# DUF4157 domain-containing protein (Saprospiraceae): minibinder mutants

Target, DUF4157 domain-containing protein from Saprospiraceae: MTLIYETFLDLIKWETRPLSENEKEILKSVFGKTIQYHLISVDPRSIPAIKRKTVAYVSFHTINFDTAISDPTLVHESVHIWQYQKHGAVYISESFWAQRWGGGYNYGGLEPLKMYSEGLVLNAFNFEQQADIIEDYFRWKNNLPMQWVLNVPGVGDVLTKYARQIRGEQQRAGGREKG

Starting design, a minibinder: DKILEGFKNELSEDIEEFQELKKSGNYEDAKYLRKDIIKFMIDFFFYLIAKGDMTVEEAMRTLKRIVREYL

This is the structural model for those sequences.
Amino acid sequence: MTLIYETFLDLIKWETRPLSENEKEILKSVFGKTIQYHLISVDPRSIPAIKRKTVAYVSFHTINFDTAISDPTLVHESVHIWQYQKHGAVYISESFWAQRWGGGYNYGGLEPLKMYSEGLVLNAFNFEQQADIIEDYFRWKNNLPMQWVLNVPGVGDVLTKYARQIRGEQQRAGGREKG
Amino acid sequence: DKILEGFKNELSEDIEEFQELKKSGNYEDAKYLRKDIIKFMIDFFFYLIAKGDMTVEEAMRTLKRIVREYL
Repeated sequence: MTLIYETFLDLIKWETRPLSENEKEILKSVFGKTIQYHLISVDPRSIPAIKRKTVAYVSFHTINFDTAISDPTLVHESVHIWQYQKHGAVYISESFWAQRWGGGYNYGGLEPLKMYSEGLVLNAFNFEQQADIIEDYFRWKNNLPMQWVLNVPGVGDVLTKYARQIRGEQQRAGGREKG
Repeated sequence: DKILEGFKNELSEDIEEFQELKKSGNYEDAKYLRKDIIKFMIDFFFYLIAKGDMTVEEAMRTLKRIVREYL
């Protein structure tokens, strides 16, 4: 976070807090060590339903919602923080704003997931689709109904491949061939 | 510029919703919506600053003016 962003924050009073230990535990089960959790703030005094027609959203490193957030939604929003931390603010901001007024959210179900899982290409999906894929991984892992894919045999294995990309556990030449 | 037009349209809608909440006496909701609108502006101005299309001084001045006049 730059001094520029903190200067803007002086113009409003924030009622934010850091992630709770439970929230960090949930997110670490999905993201591992790939997110700088100490940079994340939570603002539970927001009304995203009015402005954004949604239950939660991310502004830079702040997760915003009204009072309470479900675990799957927390995971979804944290994918956007992962995206900013991995791809740089300029690149992600330009792509994100271009998609904001024209993008879809449904990643298409199991068939597109299988088609791209062999190539391990999470970035074949737009930023909101990526968040929904990882949310469905969390939902599957925790025996919750998924949003865009049926719970058929093998779906968990496909979703797990995408989650490994997030955690960096599927690093091809660097991670496995050193040995 | 579709991105700038989209921002302006959404901001205009947000300001109208904020003013409607105040007019209807929903002051707590208006307070929280105001915060969400300010975050939306900061995020967009940071994007413009990073692109080189806006200076920090311009962003601060514009943000303060919009807050003073509409929020």

Every structure and every outcome on this page was computed; the changes in binding are predictions, and none was measured.

## Phe7Trp/Ile42Val

This mutant changed one residue on helix 1 and one on helix 2 of the binder. In the starting design, Phe7 made only a marginal contact with the target's Trp101, while Ile42 packed against the target's Tyr5 and Phe8. Adding Phe7Trp/Ile42Val to the binder was predicted to make binding no different. Trp7 now lay against the target's Trp97, but Val42 kept only Phe8 and lost Tyr5. A likely reading is that the larger aromatic ring gained about as much surface as the shorter aliphatic side chain gave up. The starting design remained the best design so far.

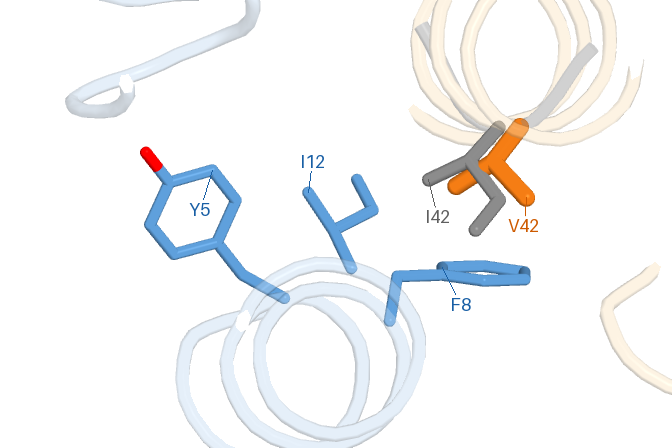
Ile42Val, with the old side chain in gray, the new one in orange, and the target's Tyr5, Phe8 and Ile12 in blue. In every panel, a dashed line is a polar contact in that particular model; a bond that most other predictions lack is treated as absent in the text.

## Ile3Arg/Ala59Met

Ile3, near the start of helix 1, packed on the target's Trp97 and Ala98. Ala59, on helix 3, sat against the target's Phe8. Flagged Ile3Arg/Ala59Met: probably indistinguishable from the best design so far. Arg3 traded its greasy contacts for a salt bridge with the target's Glu94, and Met59 stayed on Phe8. Elsewhere, the binder's Glu10 lost its hydrogen bond to the target's Trp101, and Phe46 came away from Ala89. The new charge pair was probably offset by the packing lost around it. Neither mutation was carried forward.

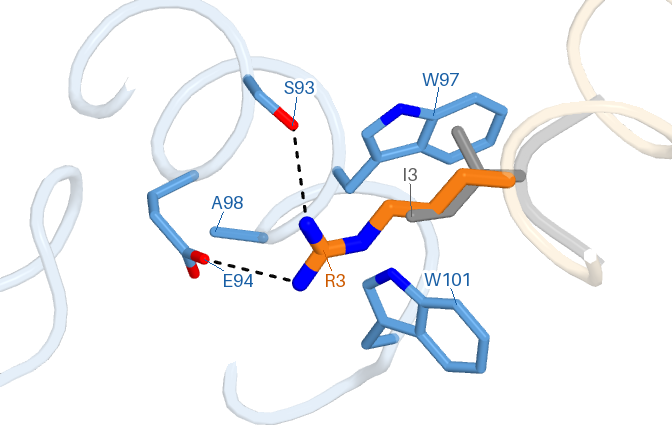
Ile3Arg beside the target's Ser93, Glu94, Trp97, Ala98 and Trp101.

## Asp36Asn/Lys39Arg

Both residues sit on helix 2. Asp36 hydrogen-bonded to the target's Ser46 and Tyr57 and to the backbone of Ile47. Lys39 formed a salt bridge with the target's Asp43, hydrogen-bonded to Asn64 and packed on Trp14. The Asp36Asn/Lys39Arg variant was scored; predicted verdict, detrimental. The model could no longer place the binder with confidence, so there are no new contacts to read. Asn is close to Asp in size but uncharged, and Arg keeps the positive charge of Lys but is bulkier; either difference may have mattered, and the pair does not separate them. The starting design stayed in place.

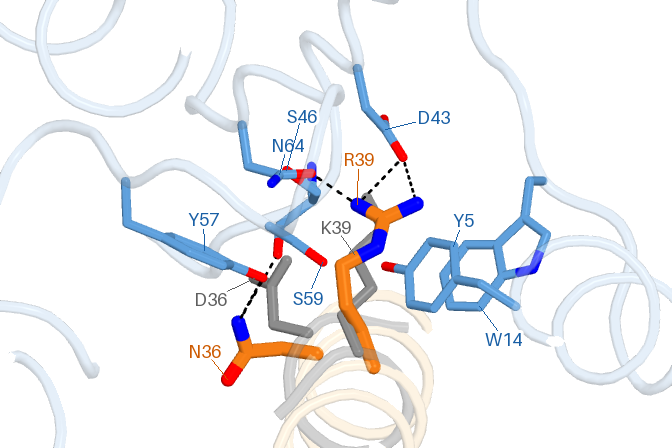
Asp36Asn and Lys39Arg among the target's Trp14, Asp43, Ser46, Tyr57 and Asn64.

## Asp36Gly/Met60Arg

Asp36 was changed again, this time along with Met60 on helix 3, which packed on the target's Thr7, Phe8 and Leu11. Introducing Asp36Gly/Met60Arg into the binder decreased its predicted affinity for the target. Once more the binder had no reliable placement. Gly has no side chain with which to replace the hydrogen bonds of Asp36, and Arg brings a charge to a largely greasy patch, so both mutations are plausible culprits. Neither was kept.

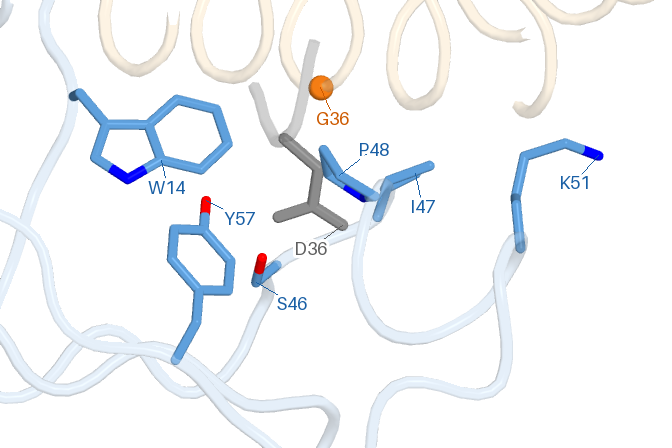
Asp36Gly near the target's Ser46, Ile47, Pro48 and Tyr57.

## Asp36Trp/Lys39Phe

Here the same two polar positions on helix 2 both became aromatic. The old residues were the hydrogen-bonding Asp36, facing the target's Ser46, Ile47 and Tyr57, and Lys39, paired with the target's Asp43 and Asn64. Computationally, the binder carrying Asp36Trp/Lys39Phe bound unfavorably compared with the best design so far. No dependable pose came out of the model. The probable reason is that two large, uncharged rings could not stand in for an acid and a base that had been meeting polar partners. The starting design still led.

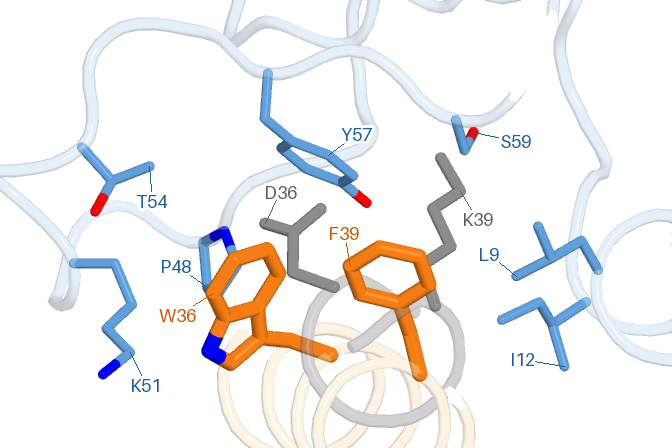
Asp36Trp and Lys39Phe beside the target's Pro48, Lys51, Tyr57 and Ser59.

## Glu17Tyr/Leu33Val/Ile37Arg/Phe40Tyr

Glu17, on helix 1, packed on the target's Ile50 and formed a salt bridge with Lys53. The other three sit on helix 2: Leu33 packed on Ile50 and Lys51, Ile37 just grazed Lys51, and Phe40 lay against Lys51 and Trp97. Adding Glu17Tyr/Leu33Val/Ile37Arg/Phe40Tyr to the binder should have made binding no different, by prediction. Tyr17 held no lasting contact, Val33 shifted to Ile47, and Arg37 ended up near the target's Arg52, a like charge. Tyr40 kept Trp97 and added a hydrogen bond to Arg100. That gain may have balanced the losses, but four simultaneous mutations cannot be untangled. None was carried forward.

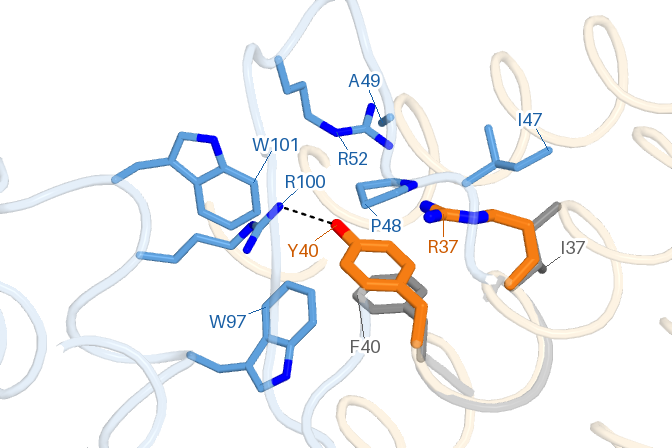
Ile37Arg and Phe40Tyr near the target's Arg52, Trp97, Arg100 and Trp101.

## Asp43Gln/Phe46Tyr

Both positions are on helix 2. The binder's Asp43 hydrogen-bonded to the target's Ser59 and packed on Ser59 and Trp97; Phe46 packed on Ala89. Flagged Asp43Gln/Phe46Tyr: probably tighter than the best design so far. Gln43 packed on the target's Ser59, Phe60 and Ile92, while Tyr46 reached Tyr5, Phe60, Ala89 and Ile92. An uncharged side chain at 43 probably sits more easily beside Phe60 and Ile92 than an acid does, though the two mutations were never tested apart. Both were carried forward, and this mutant became the best design so far.

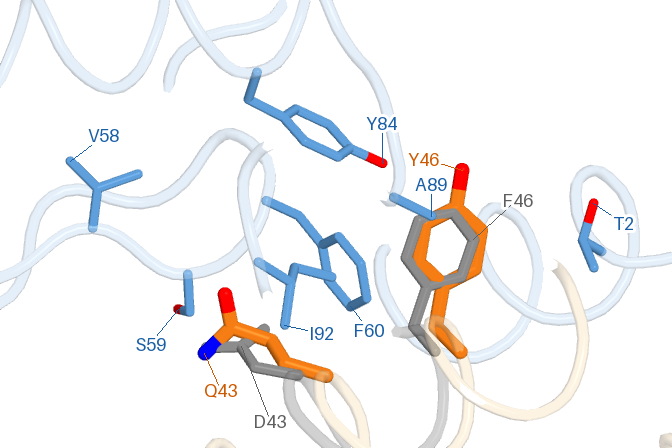
Asp43Gln and Phe46Tyr against the target's Ser59, Phe60, Ala89 and Ile92.

## Phe7Leu/Asp14Pro/Asp36Phe/Gln43Glu

On helix 1, Phe7 made a slight contact with the target's Phe96, and Asp14 formed a salt bridge with Lys51. On helix 2, Asp36 held its hydrogen bonds to Ser46, Tyr57 and the backbone of Ile47, and the newly acquired Gln43 packed on Ser59, Phe60 and Ile92. The Phe7Leu/Asp14Pro/Asp36Phe/Gln43Glu variant was scored; predicted verdict, strongly detrimental. The binder's position became uncertain. Pro is a poor fit within a helix, which alone could have caused trouble, but the other three mutations may have contributed. The best design so far was unchanged.

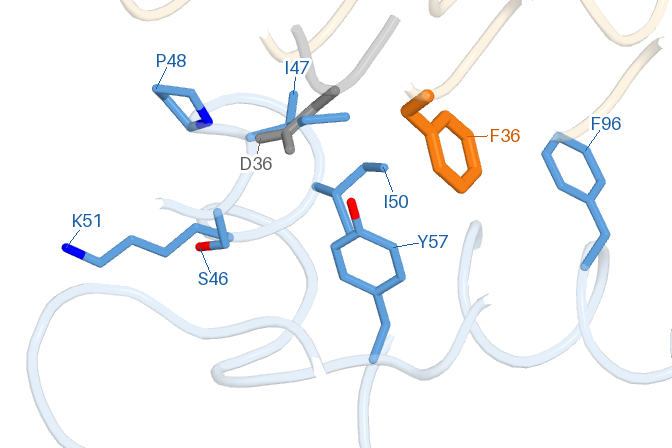
Asp36Phe near the target's Ser46, Ile47, Pro48 and Tyr57.

## Asp14Gly/Tyr32Phe/Phe45Leu/Tyr47Leu

Asp14, on helix 1, paired with the target's Lys51. On helix 2, Tyr32 hydrogen-bonded to Arg45 and packed on Arg45 and Ile47, Phe45 had no settled contact, and Tyr47 packed on Ile92 and Ser93. Introducing Asp14Gly/Tyr32Phe/Phe45Leu/Tyr47Leu into the binder decreased its predicted affinity for the target. Gly14 touched nothing consistently, Phe32 kept its packing without the hydrogen bond, and Leu47 moved to Ala89 and Ser93. The binder's Glu10 also lost its salt bridge with Lys51. Fewer polar and charged links probably explain much of the drop. None of the four was kept.

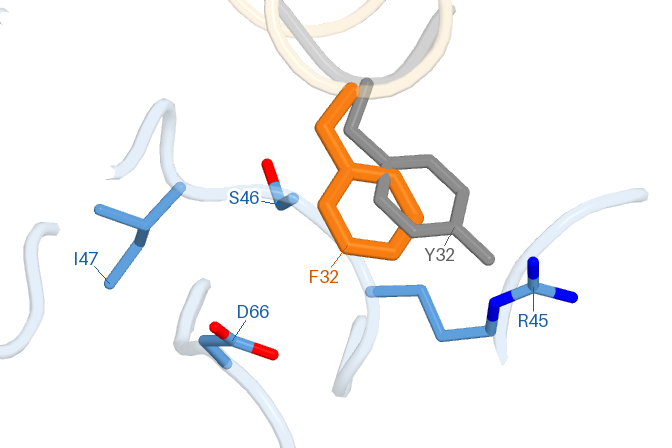
Tyr32Phe beside the target's Arg45, Ser46 and Ile47.

## Leu33Trp/Asp53Glu

Leu33, on helix 2, packed on the target's Ile50 and Lys51. Asp53, in a loop of the binder, had no steady contact. Computationally, the binder carrying Leu33Trp/Asp53Glu bound unfavorably compared with the best design so far. Yet Trp33 kept both old contacts and added Ile47, while Glu53 remained uninvolved. Glu13 picked up a salt bridge with the target's Lys51 as Glu10 lost its own, and Lys35 and Ile38 both left Trp14. The contacts do not clearly explain the result. Neither mutation was carried forward.

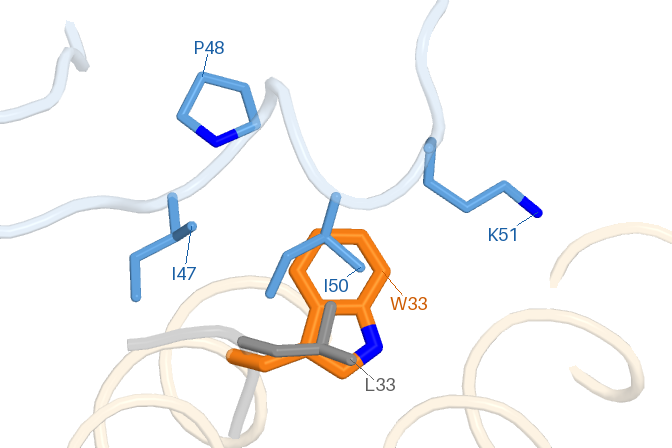
Leu33Trp over the target's Ile47, Pro48, Ile50 and Lys51.

## Gly6Val/Glu17Phe/Leu33Trp/Ile42Ser

Leu33Trp returned with three new partners. On helix 1, Gly6 made slight contact with the target's Phe96, and Glu17 packed on Ile50. On helix 2, Leu33 packed on Ile50 and Lys51, and Ile42 on Phe60. Adding Gly6Val/Glu17Phe/Leu33Trp/Ile42Ser to the binder was predicted to make binding much tighter. Val6 packed on the target's Phe96 and Trp101, Phe17 on Ile50 and Lys51, and Trp33 on Ile47, Ile50 and Lys51. Ser42 packed on Leu9 and Phe60, and its backbone hydrogen-bonded to Tyr5. Extra greasy surface against Ile50, Phe96 and Trp101 probably helped, although no single mutation can claim the gain. All four were carried forward in the new best design so far.

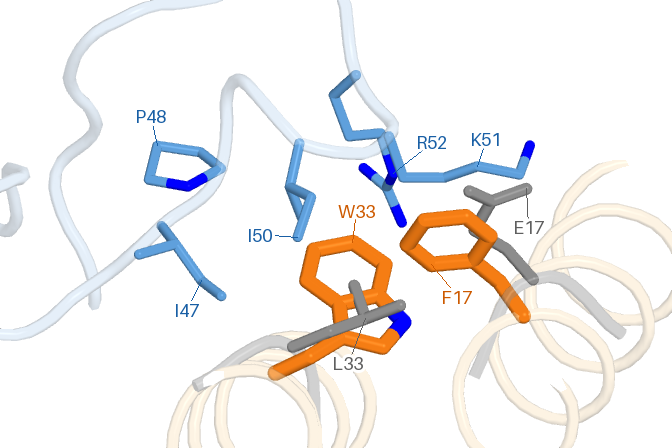
Glu17Phe and Leu33Trp around the target's Ile47, Ile50 and Lys51.

## Ile3Val/Lys31Val/Lys39Met/Tyr46Trp

Ile3, on helix 1, packed on the target's Ser93 and Phe96. On helix 2, Lys31 had no steady contact, Lys39 held its salt bridge with Asp43 and hydrogen bond to Asn64, and Tyr46 packed on Thr2, Tyr5, Phe60, Tyr84, Ala89 and Ile92. Flagged Ile3Val/Lys31Val/Lys39Met/Tyr46Trp: probably much looser than the best design so far. Val3 moved to Trp97, and Met39 packed on Tyr5 and Ser59 without either polar link. Trp46 kept Thr2, Phe60 and Ile92 but lost Tyr5, Tyr84 and Ala89. Uncharged Met cannot replace the salt bridge of Lys39, a likely part of the loss. The best design so far stood.

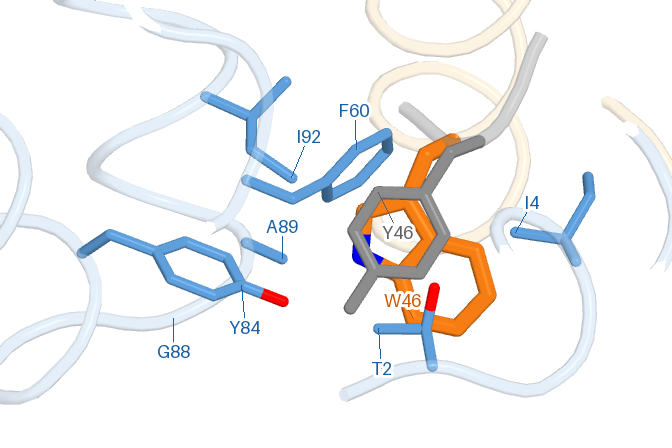
Tyr46Trp among the target's Thr2, Ile4, Phe60, Tyr84, Ala89 and Ile92.

## Asp36Tyr/Phe40Trp/Gln43Met/Leu63Trp

Three of these lie on helix 2: Asp36 with its hydrogen bonds to Ser46, Tyr57 and the Ile47 backbone; Phe40, packed on Arg52 and Tyr57; and Gln43, which hydrogen-bonded to the backbone of Val58 and packed on Ser59, Phe60 and Ile92. Leu63, on helix 3, hardly met the target's Leu9. The Asp36Tyr/Phe40Trp/Gln43Met/Leu63Trp variant was scored; predicted verdict, strongly detrimental. Tyr36 packed on Pro48 and Tyr57, Trp40 kept only Tyr57, Met43 retained its packing, and Trp63 reached Leu11 and Ile12. The hydrogen bonds from 36 and 43 were gone, which probably outweighed the added aromatic surface. No mutation was kept.

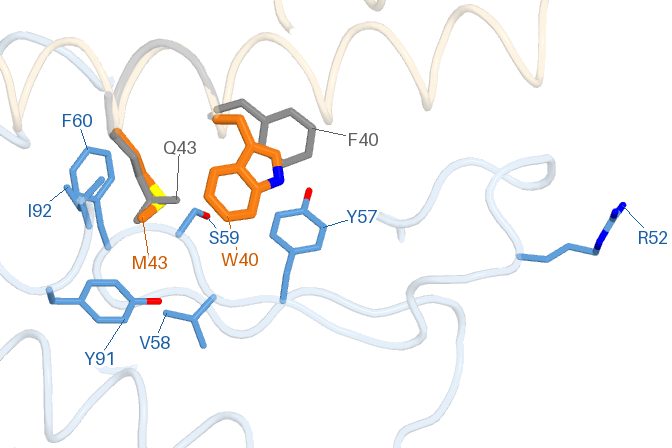
Phe40Trp and Gln43Met near the target's Arg52, Tyr57, Val58, Phe60 and Ile92.

## Val6Asn/Asp36Trp

Val6, on helix 1, packed on the target's Phe96 and Trp101, and Asp36, on helix 2, still held its hydrogen bonds to Ser46, Tyr57 and the Ile47 backbone. Introducing Val6Asn/Asp36Trp into the binder sharply decreased its predicted affinity for the target. The model lost confidence in where the binder sat. Polar Asn is a weaker match than Val for two aromatic rings, and bulky Trp is a poor substitute for a small acid; the result does not say which cost more. The best design so far was retained.

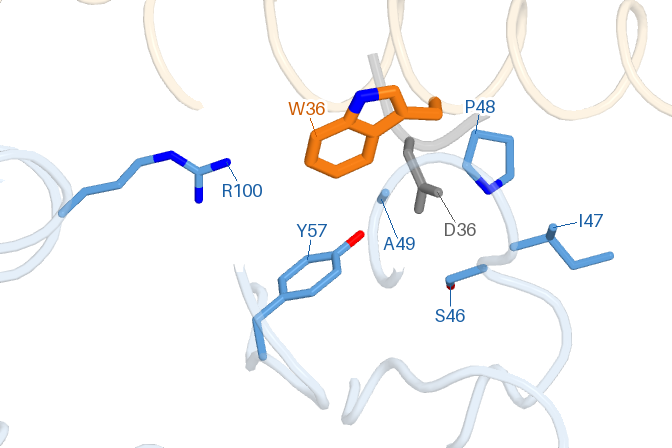
Asp36Trp near the target's Ser46, Ile47, Pro48 and Tyr57.

## Glu28Arg/Lys35Leu/Tyr47Pro/Ile49Val

All four residues belong to helix 2. Glu28 had no steady contact, Lys35 formed a salt bridge with the target's Asp43 and packed on Trp14, Tyr47 packed on Ile92 and Ser93, and Ile49 packed on Tyr5. Computationally, the binder carrying Glu28Arg/Lys35Leu/Tyr47Pro/Ile49Val bound very unfavorably compared with the best design so far. No trustworthy pose remained. Pro tends to disrupt a helix, and here it fell within the one carrying most of the interface, so it is a leading suspect, though not an isolated one. None of the four was adopted.

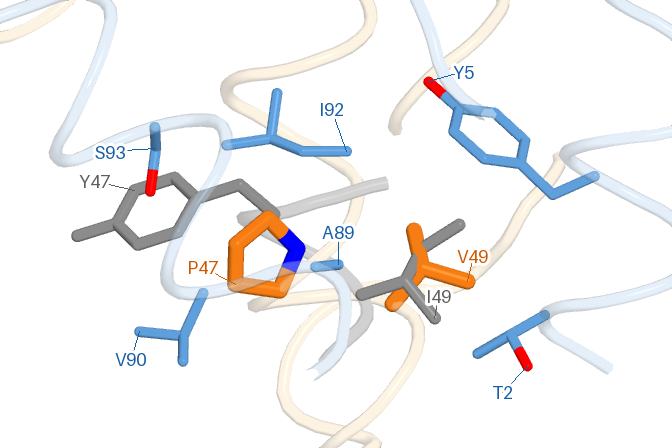
Tyr47Pro and Ile49Val beside the target's Tyr5, Ala89, Ile92 and Ser93.

## Final design

The best design overall was the Gly6Val/Glu17Phe/Leu33Trp/Ile42Ser mutant built on Asp43Gln/Phe46Tyr, predicted to bind far better than the starting design.

Final design: DKILEVFKNELSEDIEFFQELKKSGNYEDAKYWRKDIIKFMSQFFYYLIAKGDMTVEEAMRTLKRIVREYL

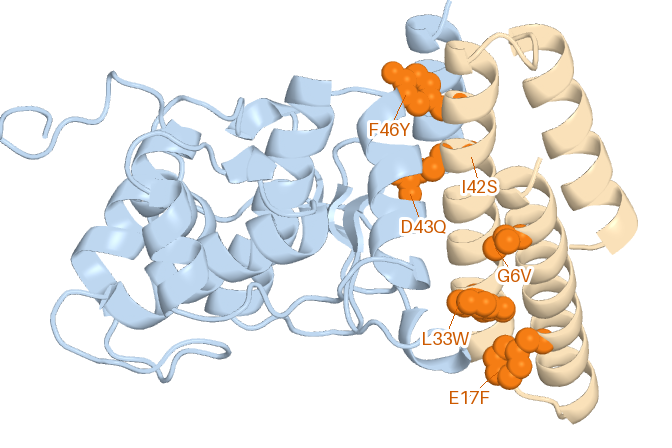
The whole final complex, with the target in pale blue, the binder in pale orange, and the side chains that differ from the start as orange spheres.

## What this target wants from a binder

The predictions favor a binder whose helix 2 carries a polar core. Position 36 should stay Asp, facing the target's Ser46, Tyr57 and the Ile47 backbone: Asn, Gly, Trp, Phe and Tyr all appeared in weaker mutants, though always with other mutations. Lys39 also looks worth keeping, since Arg, Phe and Met appeared only in losing combinations. Lys35 similarly suits the target's Asp43, and an acid at 14 suits its Lys51 and Arg52.

Around that core, the predictions favor greasy or aromatic side chains: Val6 toward Phe96 and Trp101, and Phe17 and Trp33 toward Ile50 and Lys51. Trp33 did not help when paired with Asp53Glu, so its value may depend on its neighbors. At 43, uncharged Gln fared better than Asp, and both Glu and Met came with large losses. Tyr46 fits the pocket formed by Tyr5, Phe60, Ala89 and Ile92, and the larger Trp gave up part of it. Position 42 tolerated Val and accepted Ser.

What to avoid, on this evidence, is trading the polar contacts of helix 2 for bulk, placing Pro inside a helix, or putting a charge at 60, near the target's Phe8 and Leu11. Most of these lessons come from combined mutations, so they are best treated as leads for single-mutation tests.